# Redesigning a nanobody against a DUF2849 domain-containing protein

The target, a DUF2849 domain-containing protein from Gammaproteobacteria: MKKLLVIRNQNNHYLGRHGEWLDGSHVSALFRTEHRDAALNELFETNIRDFDLRGEILECEIDKHGYPVVELINPIAAVPDAMPATERAGGEALADDNTAT

The starting nanobody, numbered sequentially along its chain: QVQLQESGGGLVQAGDSLRLSCAASGRTYSTYNSGWFRQAPGKEREFVAASALGTLYADSVKGRFTISRNNAKNTVYLQMNSLKPEDTAVYYCVALDLRPTPDPRIWRFHLYWGQGTQVTVSS

Modelled complex:
């Protein structure tokens, strides 16, 4: 059974492929590797400026698409709302009088 | 807990060589990743070198600096050749301590920093 390594910091966020810290909701954006030494190198190159960096290197399972299976522990508060289709309902309540004159 | 102590800093002339040492004490340090950062006055701390899967160097020091280690002495070295005034900085040793947990799929890591040693390169 094939396993991948991911990196999670003290805030329960996962290292992204571009050196950012992510909540894990978009698993394709996560840094992952089969090799512990490569994970350690990535930590040195990407995040060594964080003087109090601590966390875990995790072996995770791989989903059917080849992405790491991770737990969403600490969601990032700026997760956008994905409800654009209901925006017109507000227009029906407001548009009839707002444009009268 | 890991404690790091740098030594070997000092005042040298441009073109000189200097060797920094970083001794670790406490739990384990031996084969884990270690490296060097530096901070010049008024600048952000910057990466210099690391010893991990292989050796990694900042472009500004490639060919002049060499990182090495003696695991038996729990010590990491930075050989600095052809020193320039722009190499003037406080040099920090850094170690990434990696420990197993009761879950074999999970390894905890901590990043530890030394106190720093001053290197001054005069023209």
């Amino acid at each position: 059974m094939k396993k991948l390594l991911v990196i999670r910091n003290q805030n329960n966020h996962y290292l992204g492929r571009h050196g950012e810290w992510l909540d894990g909701s978009h698993v394709s954006a996560l840094f992952r590797t089969e090799h512990r030494d490569a994970a350690l190198n990535e930590l040195f190159e990407t995040n060594i400026r964080d003087f109090d960096l601590r966390g875990e290197i995790l072996e995770c399972e791989i989903d059917k698409h080849g992405y790491p299976v991770v737990e969403l522990i600490n969601p990032i508060a700026a997760v956008p709302d994905a409800m654009p289709a209901t925006e017109r309902a507000g227009g029906e309540a407001l548009a009839d009088d707002n444009t009268a004159t | 807990q890991v404690q790091l102590q740098e030594s070997g800093g000092g005042l040298v002339q441009a073109g000189d060589s200097l060797r920094l040492s970083c001794a670790a004490s406490g739990r384990t340090y031996s084969t884990y990743n270690s490296g060097w950062f530096r901070q010049a006055p008024g600048k952000e701390r910057e990466f210099v070198a690391a010893s991990a899967l292989g050796t990694l160097y900042a472009d500004s020091v490639k060919g002049r600096f060499t990182i090495s280690r003696n695991n038996a002495k729990n010590t990491v070295y930075l050989q600095m050749n052809s020193l320039k005034p722009e190499d003037t900085a406080v040099y920090y040793c850094v170690a990434l301590d990696l420990r197993p947990t009761p879950d074999p799929r999970i390894w905890r890591f901590h990043l530890y920093w030394g106190q720093g040693t001053q290197v001054t390169v005069s023209s």

Every structure and effect described here comes from computer prediction rather than measurement.

1. The first design changes the binder's glycine 35 to isoleucine and arginine 105 to lysine. Gly35 grazes the target's Phe44, and Arg105 pairs backbones with its Glu59. The design is predicted to bind worse, so the starting nanobody remains the working design. Ile35 packs against Phe44 and Lys105 adds a salt bridge to the target's Glu61, but the binder's Leu96 and Leu98 both leave the target's Leu40, which may outweigh those gains.

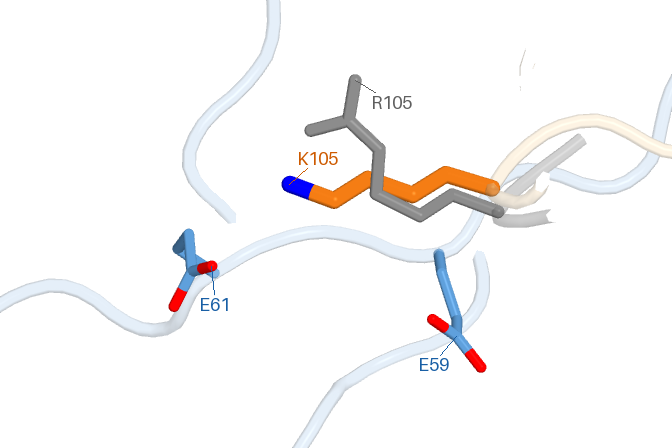
Arginine 105 to lysine near target Glu59 and Glu61, with the old side chain gray, the new one orange and target residues blue. Only one of the repeated predictions is pictured each time, with dashes for its possible hydrogen bonds; the discussion ignores those that don't recur across predictions.

2. Next come tryptophan 107 to arginine and leucine 111 to valine. Trp107 rests on the target's Arg36, and the two residues make backbone hydrogen bonds to its Ile57 and Leu53, respectively. This pair comes out behind in the prediction. The binder shifts, Val111 loses its backbone bond, and Arg107 puts a positive charge beside Arg36, where repulsion is plausible.

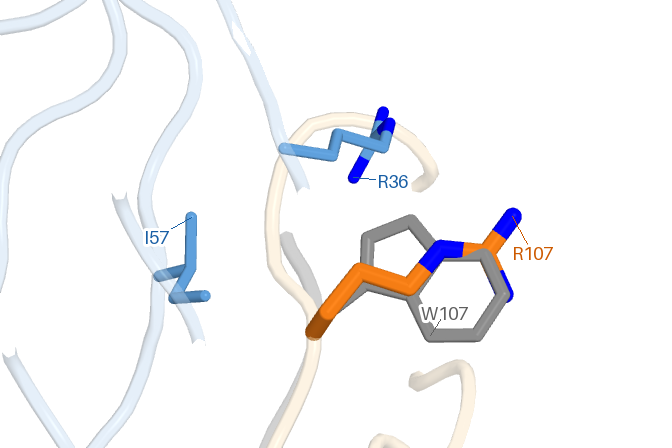
Tryptophan 107 to arginine, with target Arg36 and Ile57.

3. Proline 104 to arginine is paired with phenylalanine 109 to tyrosine. Pro104 only brushes the target's Glu59, while Phe109 nestles among its Ile7, Leu43 and residues 53 to 57, bonding to Gly55 through the backbone. Predicted binding is far worse. No reliable complex emerges; the added hydroxyl may not fit, but Arg104 could also be responsible.

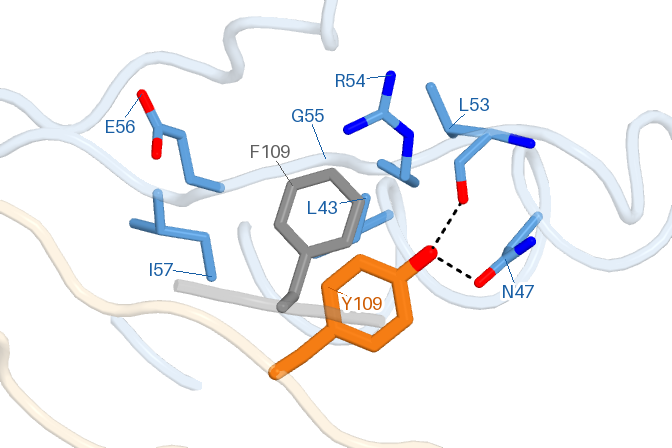
Phenylalanine 109 to tyrosine, with target Leu43, Asn47 and residues 53 to 57.

4. This design takes glycine 54 to asparagine and leucine 96 to methionine. Gly54 has no lasting contact, whereas Leu96 lies on Leu40, Leu43 and Phe44 of the target's helix. The prediction hardly moves, and neither substitution is kept. Met96 covers the same greasy patch and Asn54 only skims the target's Asn41 and Glu45, so there seems little to gain.

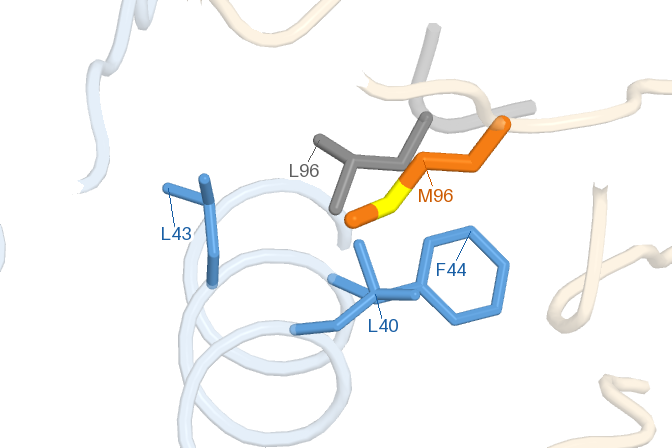
Leucine 96 to methionine, with target Leu40, Leu43 and Phe44.

5. Glycine 35 to arginine comes with leucine 56 to isoleucine. Gly35 is just within reach of the target's Phe44, and Leu56 leans on its Asn41 and Glu45. The design comes out level in the prediction and is set aside. Arg35 packs on Phe44, hydrogen-bonds to Asn41 and forms a salt bridge with Glu45. However, Ile56 loses its hold and other packing disappears, so gains and losses probably cancel.

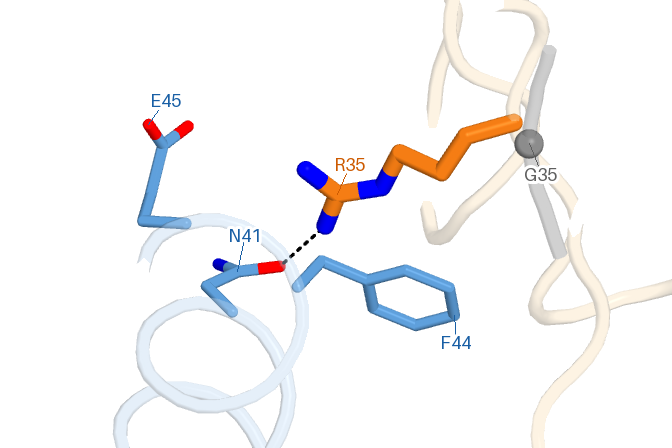
Glycine 35 to arginine, with target Asn41, Phe44 and Glu45.

6. The substitutions here are isoleucine 106 to valine and leucine 111 to glutamine. Ile106 touches Glu56 and Leu58 on a target strand, and Leu111 pairs backbones with the target's Leu53. Predicted binding is about the same, leaving the working design in place. Gln111 hydrogen-bonds to the target's Asn47 and Leu53 backbone, perhaps making up for the shorter Val106 no longer reaching Leu58.

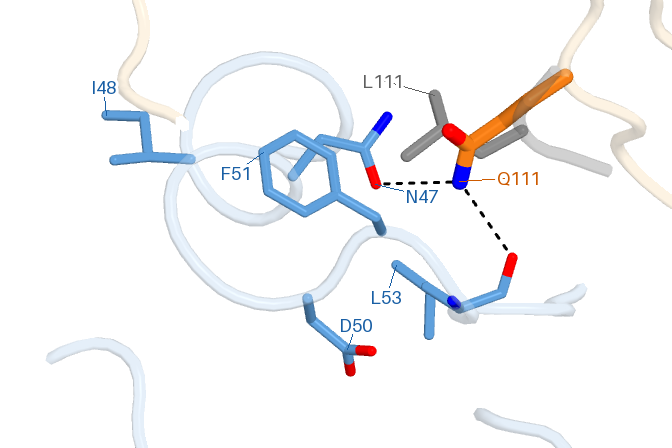
Leucine 111 to glutamine, with target Asn47, Ile48, Phe51 and Leu53.

7. Three substitutions arrive together: serine 34 to lysine, leucine 56 to glutamate and phenylalanine 109 to tryptophan. Ser34 grazes the target's Phe44, Leu56 meets its Asn41 and Glu45, and Phe109 sits between its helix and strand. The design is predicted to bind far worse. With no dependable structure, crowding at 109 and repulsion between the new glutamate and the target's Glu45 are only guesses.

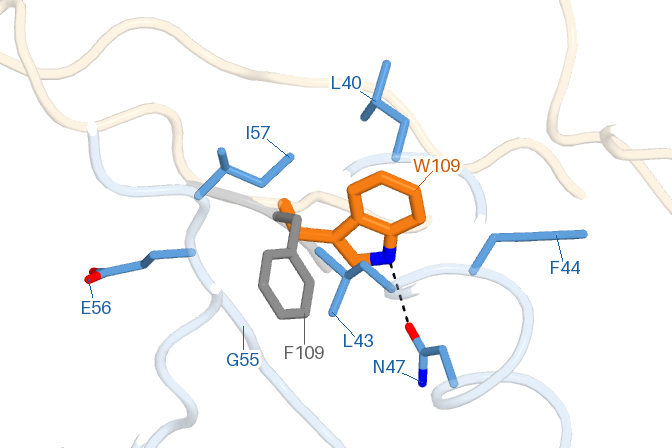
Phenylalanine 109 to tryptophan, with target Leu43, Asn47 and residues 55 to 57.

8. Glycine 35 to leucine joins phenylalanine 109 to tryptophan, altering the binder's light touch on target Phe44 and its packing around target Leu43 and Ile57. The pair falls far behind in the prediction, again without a trustworthy complex. All three designs with a larger ring at 109 have fared this way, suggesting limited room, although each carries other substitutions.

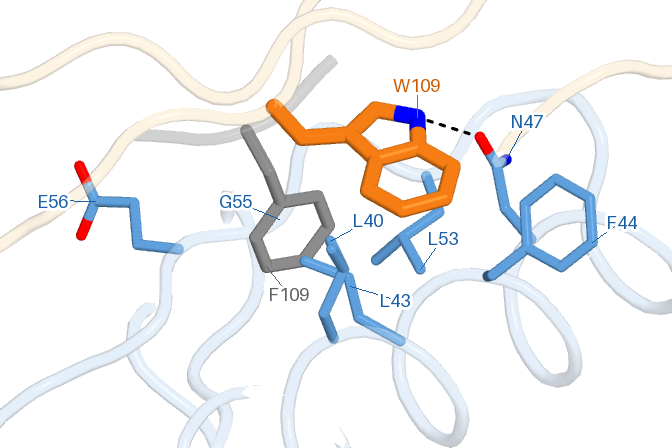
Phenylalanine 109 to tryptophan, with target Leu43, Asn47, Leu53 and Gly55.

9. This design combines glycine 54 to alanine, proline 104 to leucine and tryptophan 107 to tyrosine. Gly54 is free of steady contacts, Pro104 brushes the target's Glu59, and Trp107 lies against its Arg36. The model expects it to bind worse. Tyr107 keeps the Arg36 packing and the backbone bond to target Ile57, while Ala54 and Leu104 hold nothing. The contacts explain little, though a smaller ring or a looser loop could matter.

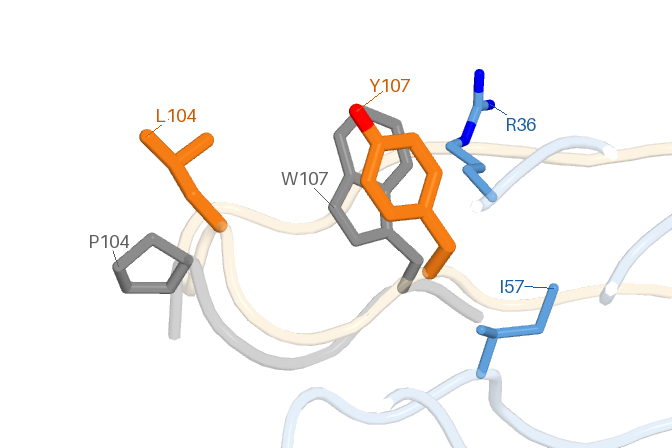
Tryptophan 107 to tyrosine and proline 104 to leucine, with target Arg36 and Ile57.

10. Alanine 50 to isoleucine enlarges a side chain that sits on the target's Phe44. The prediction is essentially unchanged, and alanine stays. Ile50 also reaches the target's Glu45 and Ile48, so there appears to be room here, but little reward for filling it.

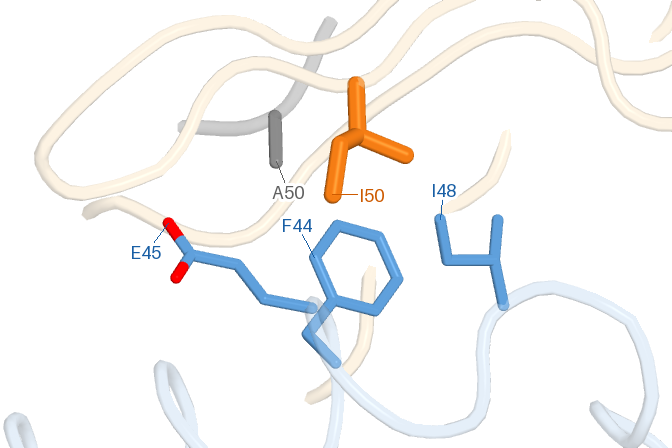
Alanine 50 to isoleucine, with target Phe44, Glu45 and Ile48.

11. Leucine 96 to asparagine accompanies arginine 105 to tyrosine and isoleucine 106 to tyrosine. Leu96 covers the target's hydrophobic helix patch, while Arg105 and Ile106 run along its strand at Glu56, Leu58 and Glu59. The design comes out far behind in the prediction, and no convincing complex forms. A polar amide should suit the greasy patch poorly, but the tyrosines may share the blame.

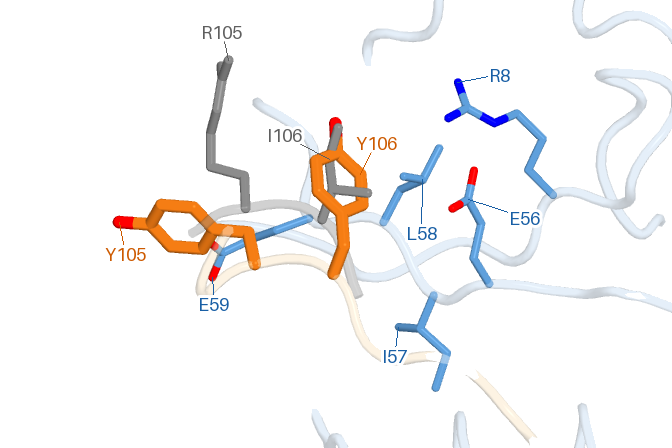
Arginine 105 and isoleucine 106 to tyrosine, with target Arg8 and residues 56 to 59.

12. Now the binder takes asparagine 33 to tryptophan, glycine 35 to methionine and isoleucine 106 to tyrosine. Asn33 touches the target's Leu40 and Phe44, Gly35 skims Phe44, and Ile106 meets its Glu56 and Leu58. Binding is predicted to be worse. The larger residues keep those partners, and Met35 adds target Ile48. Yet the binder's Arg108 loses its salt bridge to Glu56 and its Leu98 leaves target Ile57, hinting that bulk disturbs the fit.

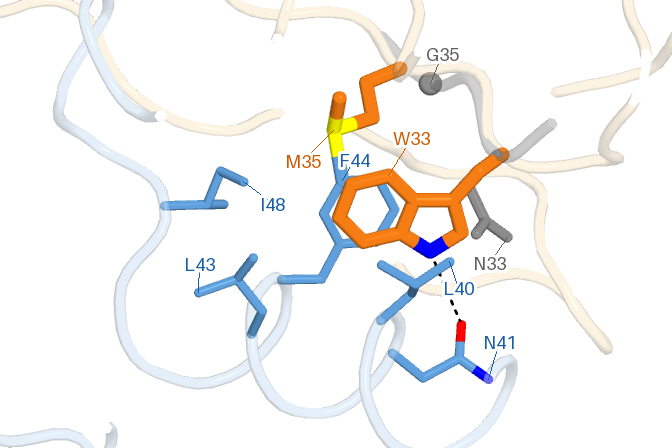
Asparagine 33 to tryptophan and glycine 35 to methionine, with target Leu40, Phe44 and Ile48.

13. Phenylalanine 109 to valine, on its own, removes the ring lodged among the target's Ile7, Leu43 and residues 53 to 57. The design is predicted to bind about as well, and is not kept. The binder shifts, with Val109 still touching target Leu43, Gly55 and Ile57 and retaining the backbone bond to Gly55. The ring itself appears dispensable.

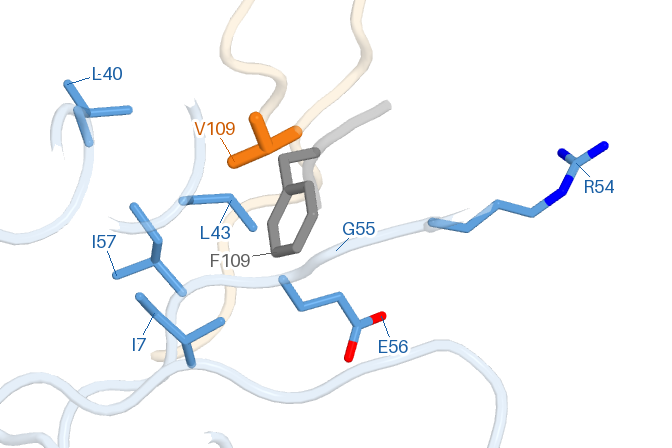
Phenylalanine 109 to valine, with target Ile7, Leu43, Gly55 and Ile57.

14. Two neighbors change, leucine 53 to glycine and glycine 54 to asparagine. Leu53 presses on the target's Asp37, and Gly54 has no regular partner. The pair comes out ahead in the prediction and becomes the working design. Both new residues only graze the target's Asn41, Gly53 also brushes Asp37, and some packing is lost elsewhere, so the contacts do not explain the gain. Taking a greasy side chain away from a charged one may help.

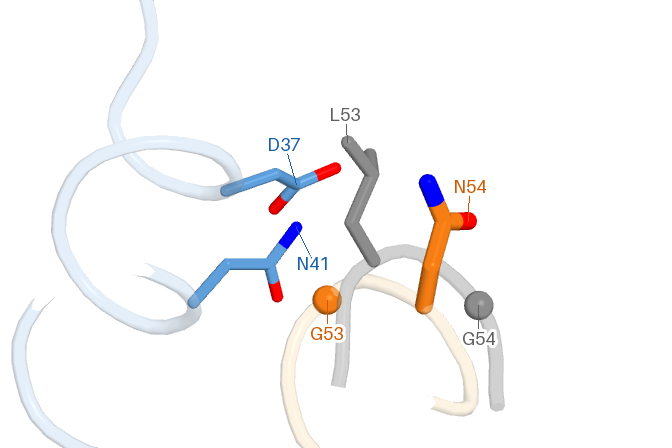
Leucine 53 to glycine and glycine 54 to asparagine, with target Asp37 and Asn41.

15. Leucine 111 to lysine replaces a residue that now packs on the target's Ile48 and Leu53 and pairs backbones with the latter. The design is predicted to bind worse. Lys111 lies against target Asn47 and hydrogen-bonds to the backbone of target Phe51. The binder shifts, losing framework packing on target Phe44 and a salt bridge to target Arg49, apparently without enough in return.

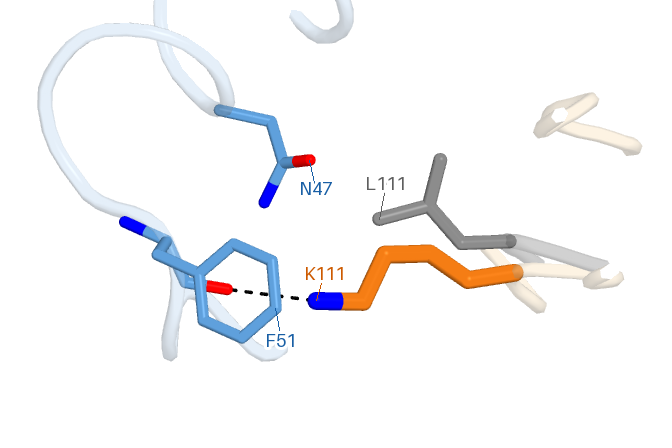
Leucine 111 to lysine, with target Asn47 and Phe51 and the old binder laid onto the new pose.

16. Leucine 96 to methionine is tried alone, at the target's Leu40, Leu43 and Phe44. In the prediction, it comes out behind. Met96 touches the same three residues, so the contacts offer no clear reason.

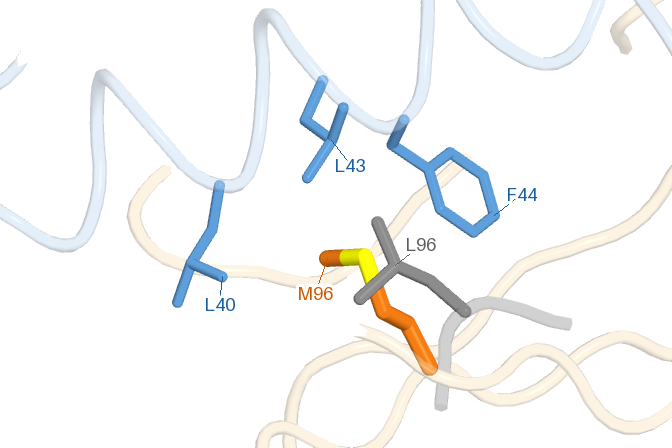
Leucine 96 to methionine, with target Leu40, Leu43 and Phe44.

17. This design has leucine 96 to methionine, phenylalanine 109 to glutamine and leucine 111 to lysine. Leu96 lies on the target's helix, Phe109 between its helix and strand, and Leu111 against its Ile48 and Leu53. The combination is predicted to bind better, and all three enter the working design. The binder shifts, and Gln109 hydrogen-bonds to the target's Asn47 and the backbones of its Leu53 and Gly55. Lys111 bonds to Asn47 and the backbone of target Phe51, while Met96 keeps target Leu43 and Phe44. Since Met96 and Lys111 each did worse alone, Gln109 probably makes the difference, perhaps by completing a polar network that needs its partners.

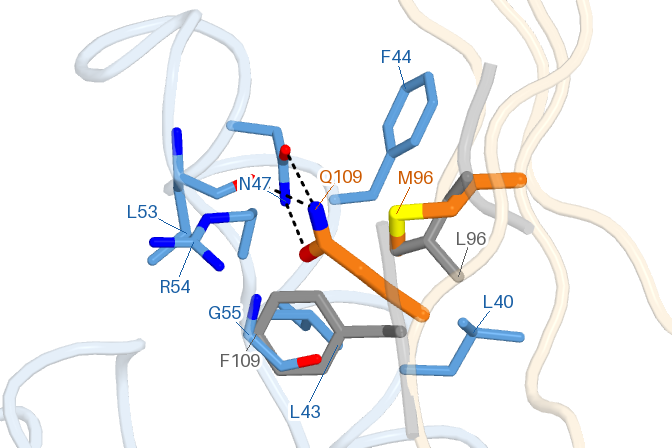
Phenylalanine 109 to glutamine and leucine 96 to methionine, with target Leu43, Phe44, Asn47, Leu53 and Gly55.

18. Asparagine 33 to proline changes a residue that now packs on the target's Leu40 and Phe44 and hydrogen-bonds to its Asn41. The design comes out ahead in the prediction and is carried forward. Pro33 gives up the hydrogen bond but keeps the packing, while the binder's Asn54 gains hydrogen bonds to target Glu45 and its Met96 regains Leu40. A compact, rigid, nonpolar ring may seat the binder better on this patch.

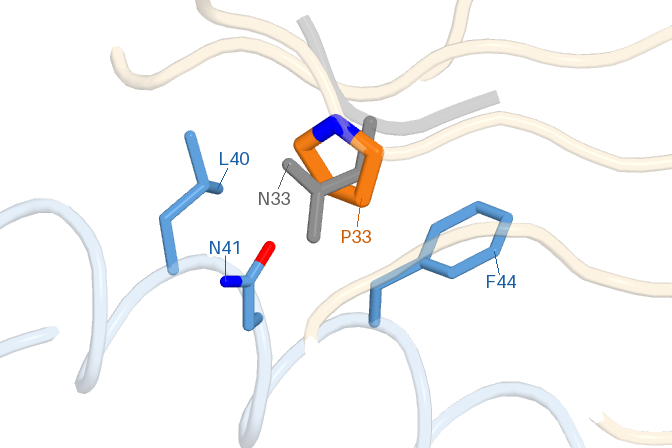
Asparagine 33 to proline, with target Leu40, Asn41 and Phe44.

19. Methionine 96 to tryptophan is combined with leucine 98 to tryptophan. Met96 contacts the target's Leu40, Leu43, Phe44 and Asn47, and Leu98 its Arg36, Leu40 and Ile57. The design is predicted to bind far worse. No reliable complex is found, possibly because two large rings overfill the space along the helix.

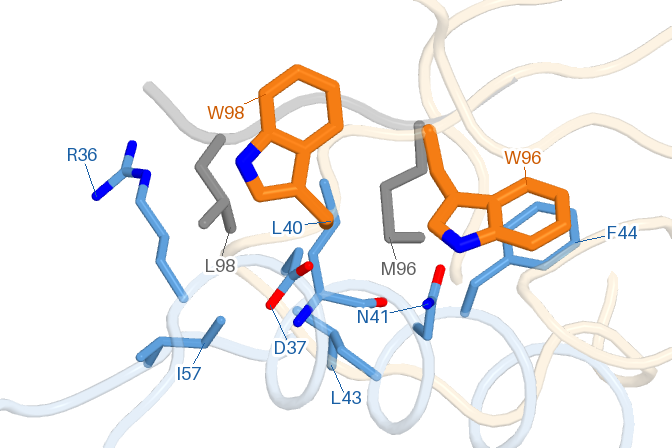
Methionine 96 and leucine 98 to tryptophan, laid onto the earlier pose, with target Arg36, Leu40, Leu43, Phe44 and Ile57.

The best overall is design 18, which carries Pro33, Gly53, Asn54, Met96, Gln109 and Lys111. It has a confidently modelled interface and is predicted to bind far better than the starting nanobody.

Its sequence is: QVQLQESGGGLVQAGDSLRLSCAASGRTYSTYPSGWFRQAPGKEREFVAASAGNTLYADSVKGRFTISRNNAKNTVYLQMNSLKPEDTAVYYCVAMDLRPTPDPRIWRQHKYWGQGTQVTVSS

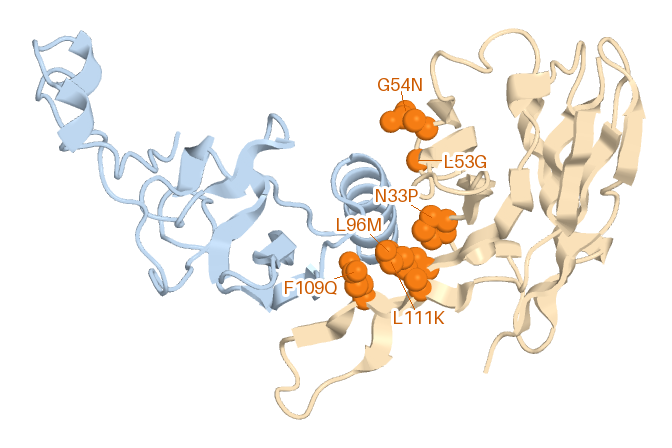
The final complex, with the target pale blue, the binder pale orange and side chains that differ from the start as orange spheres.

So what does this target want? On its helix patch of Leu40, Leu43 and Phe44, the predictions favor small to medium nonpolar side chains, supplied by the binder's Pro33, Met96 and Leu98. Along its strand, they favor backbone hydrogen bonds from binder positions 105, 107 and 109 to Glu59, Ile57 and Gly55. The binder's Trp107 rests on the target's Arg36, its Ile106 on Leu58, and its Arg108 pairs with Glu56.

Around the target's Asn47 and nearby loop backbone, the predictions favor hydrogen-bond donors, with the binder's Gln109 and Lys111 introduced together alongside Met96. The binder's Gly53 and Asn54 are also favored as a pair, with Asn54 eventually bonding to target Glu45. Framework aromatics Phe37, Phe47 and Trp113 cover the target's Ile48 and Phe51.

The predictions lean against larger rings at binder position 109, tryptophans at 96 and 98, a polar residue at 96 and a positive charge facing target Arg36, although each was seen only alongside other substitutions. Extra contacts from bigger side chains at binder positions 35 and 50 never bring a predicted gain.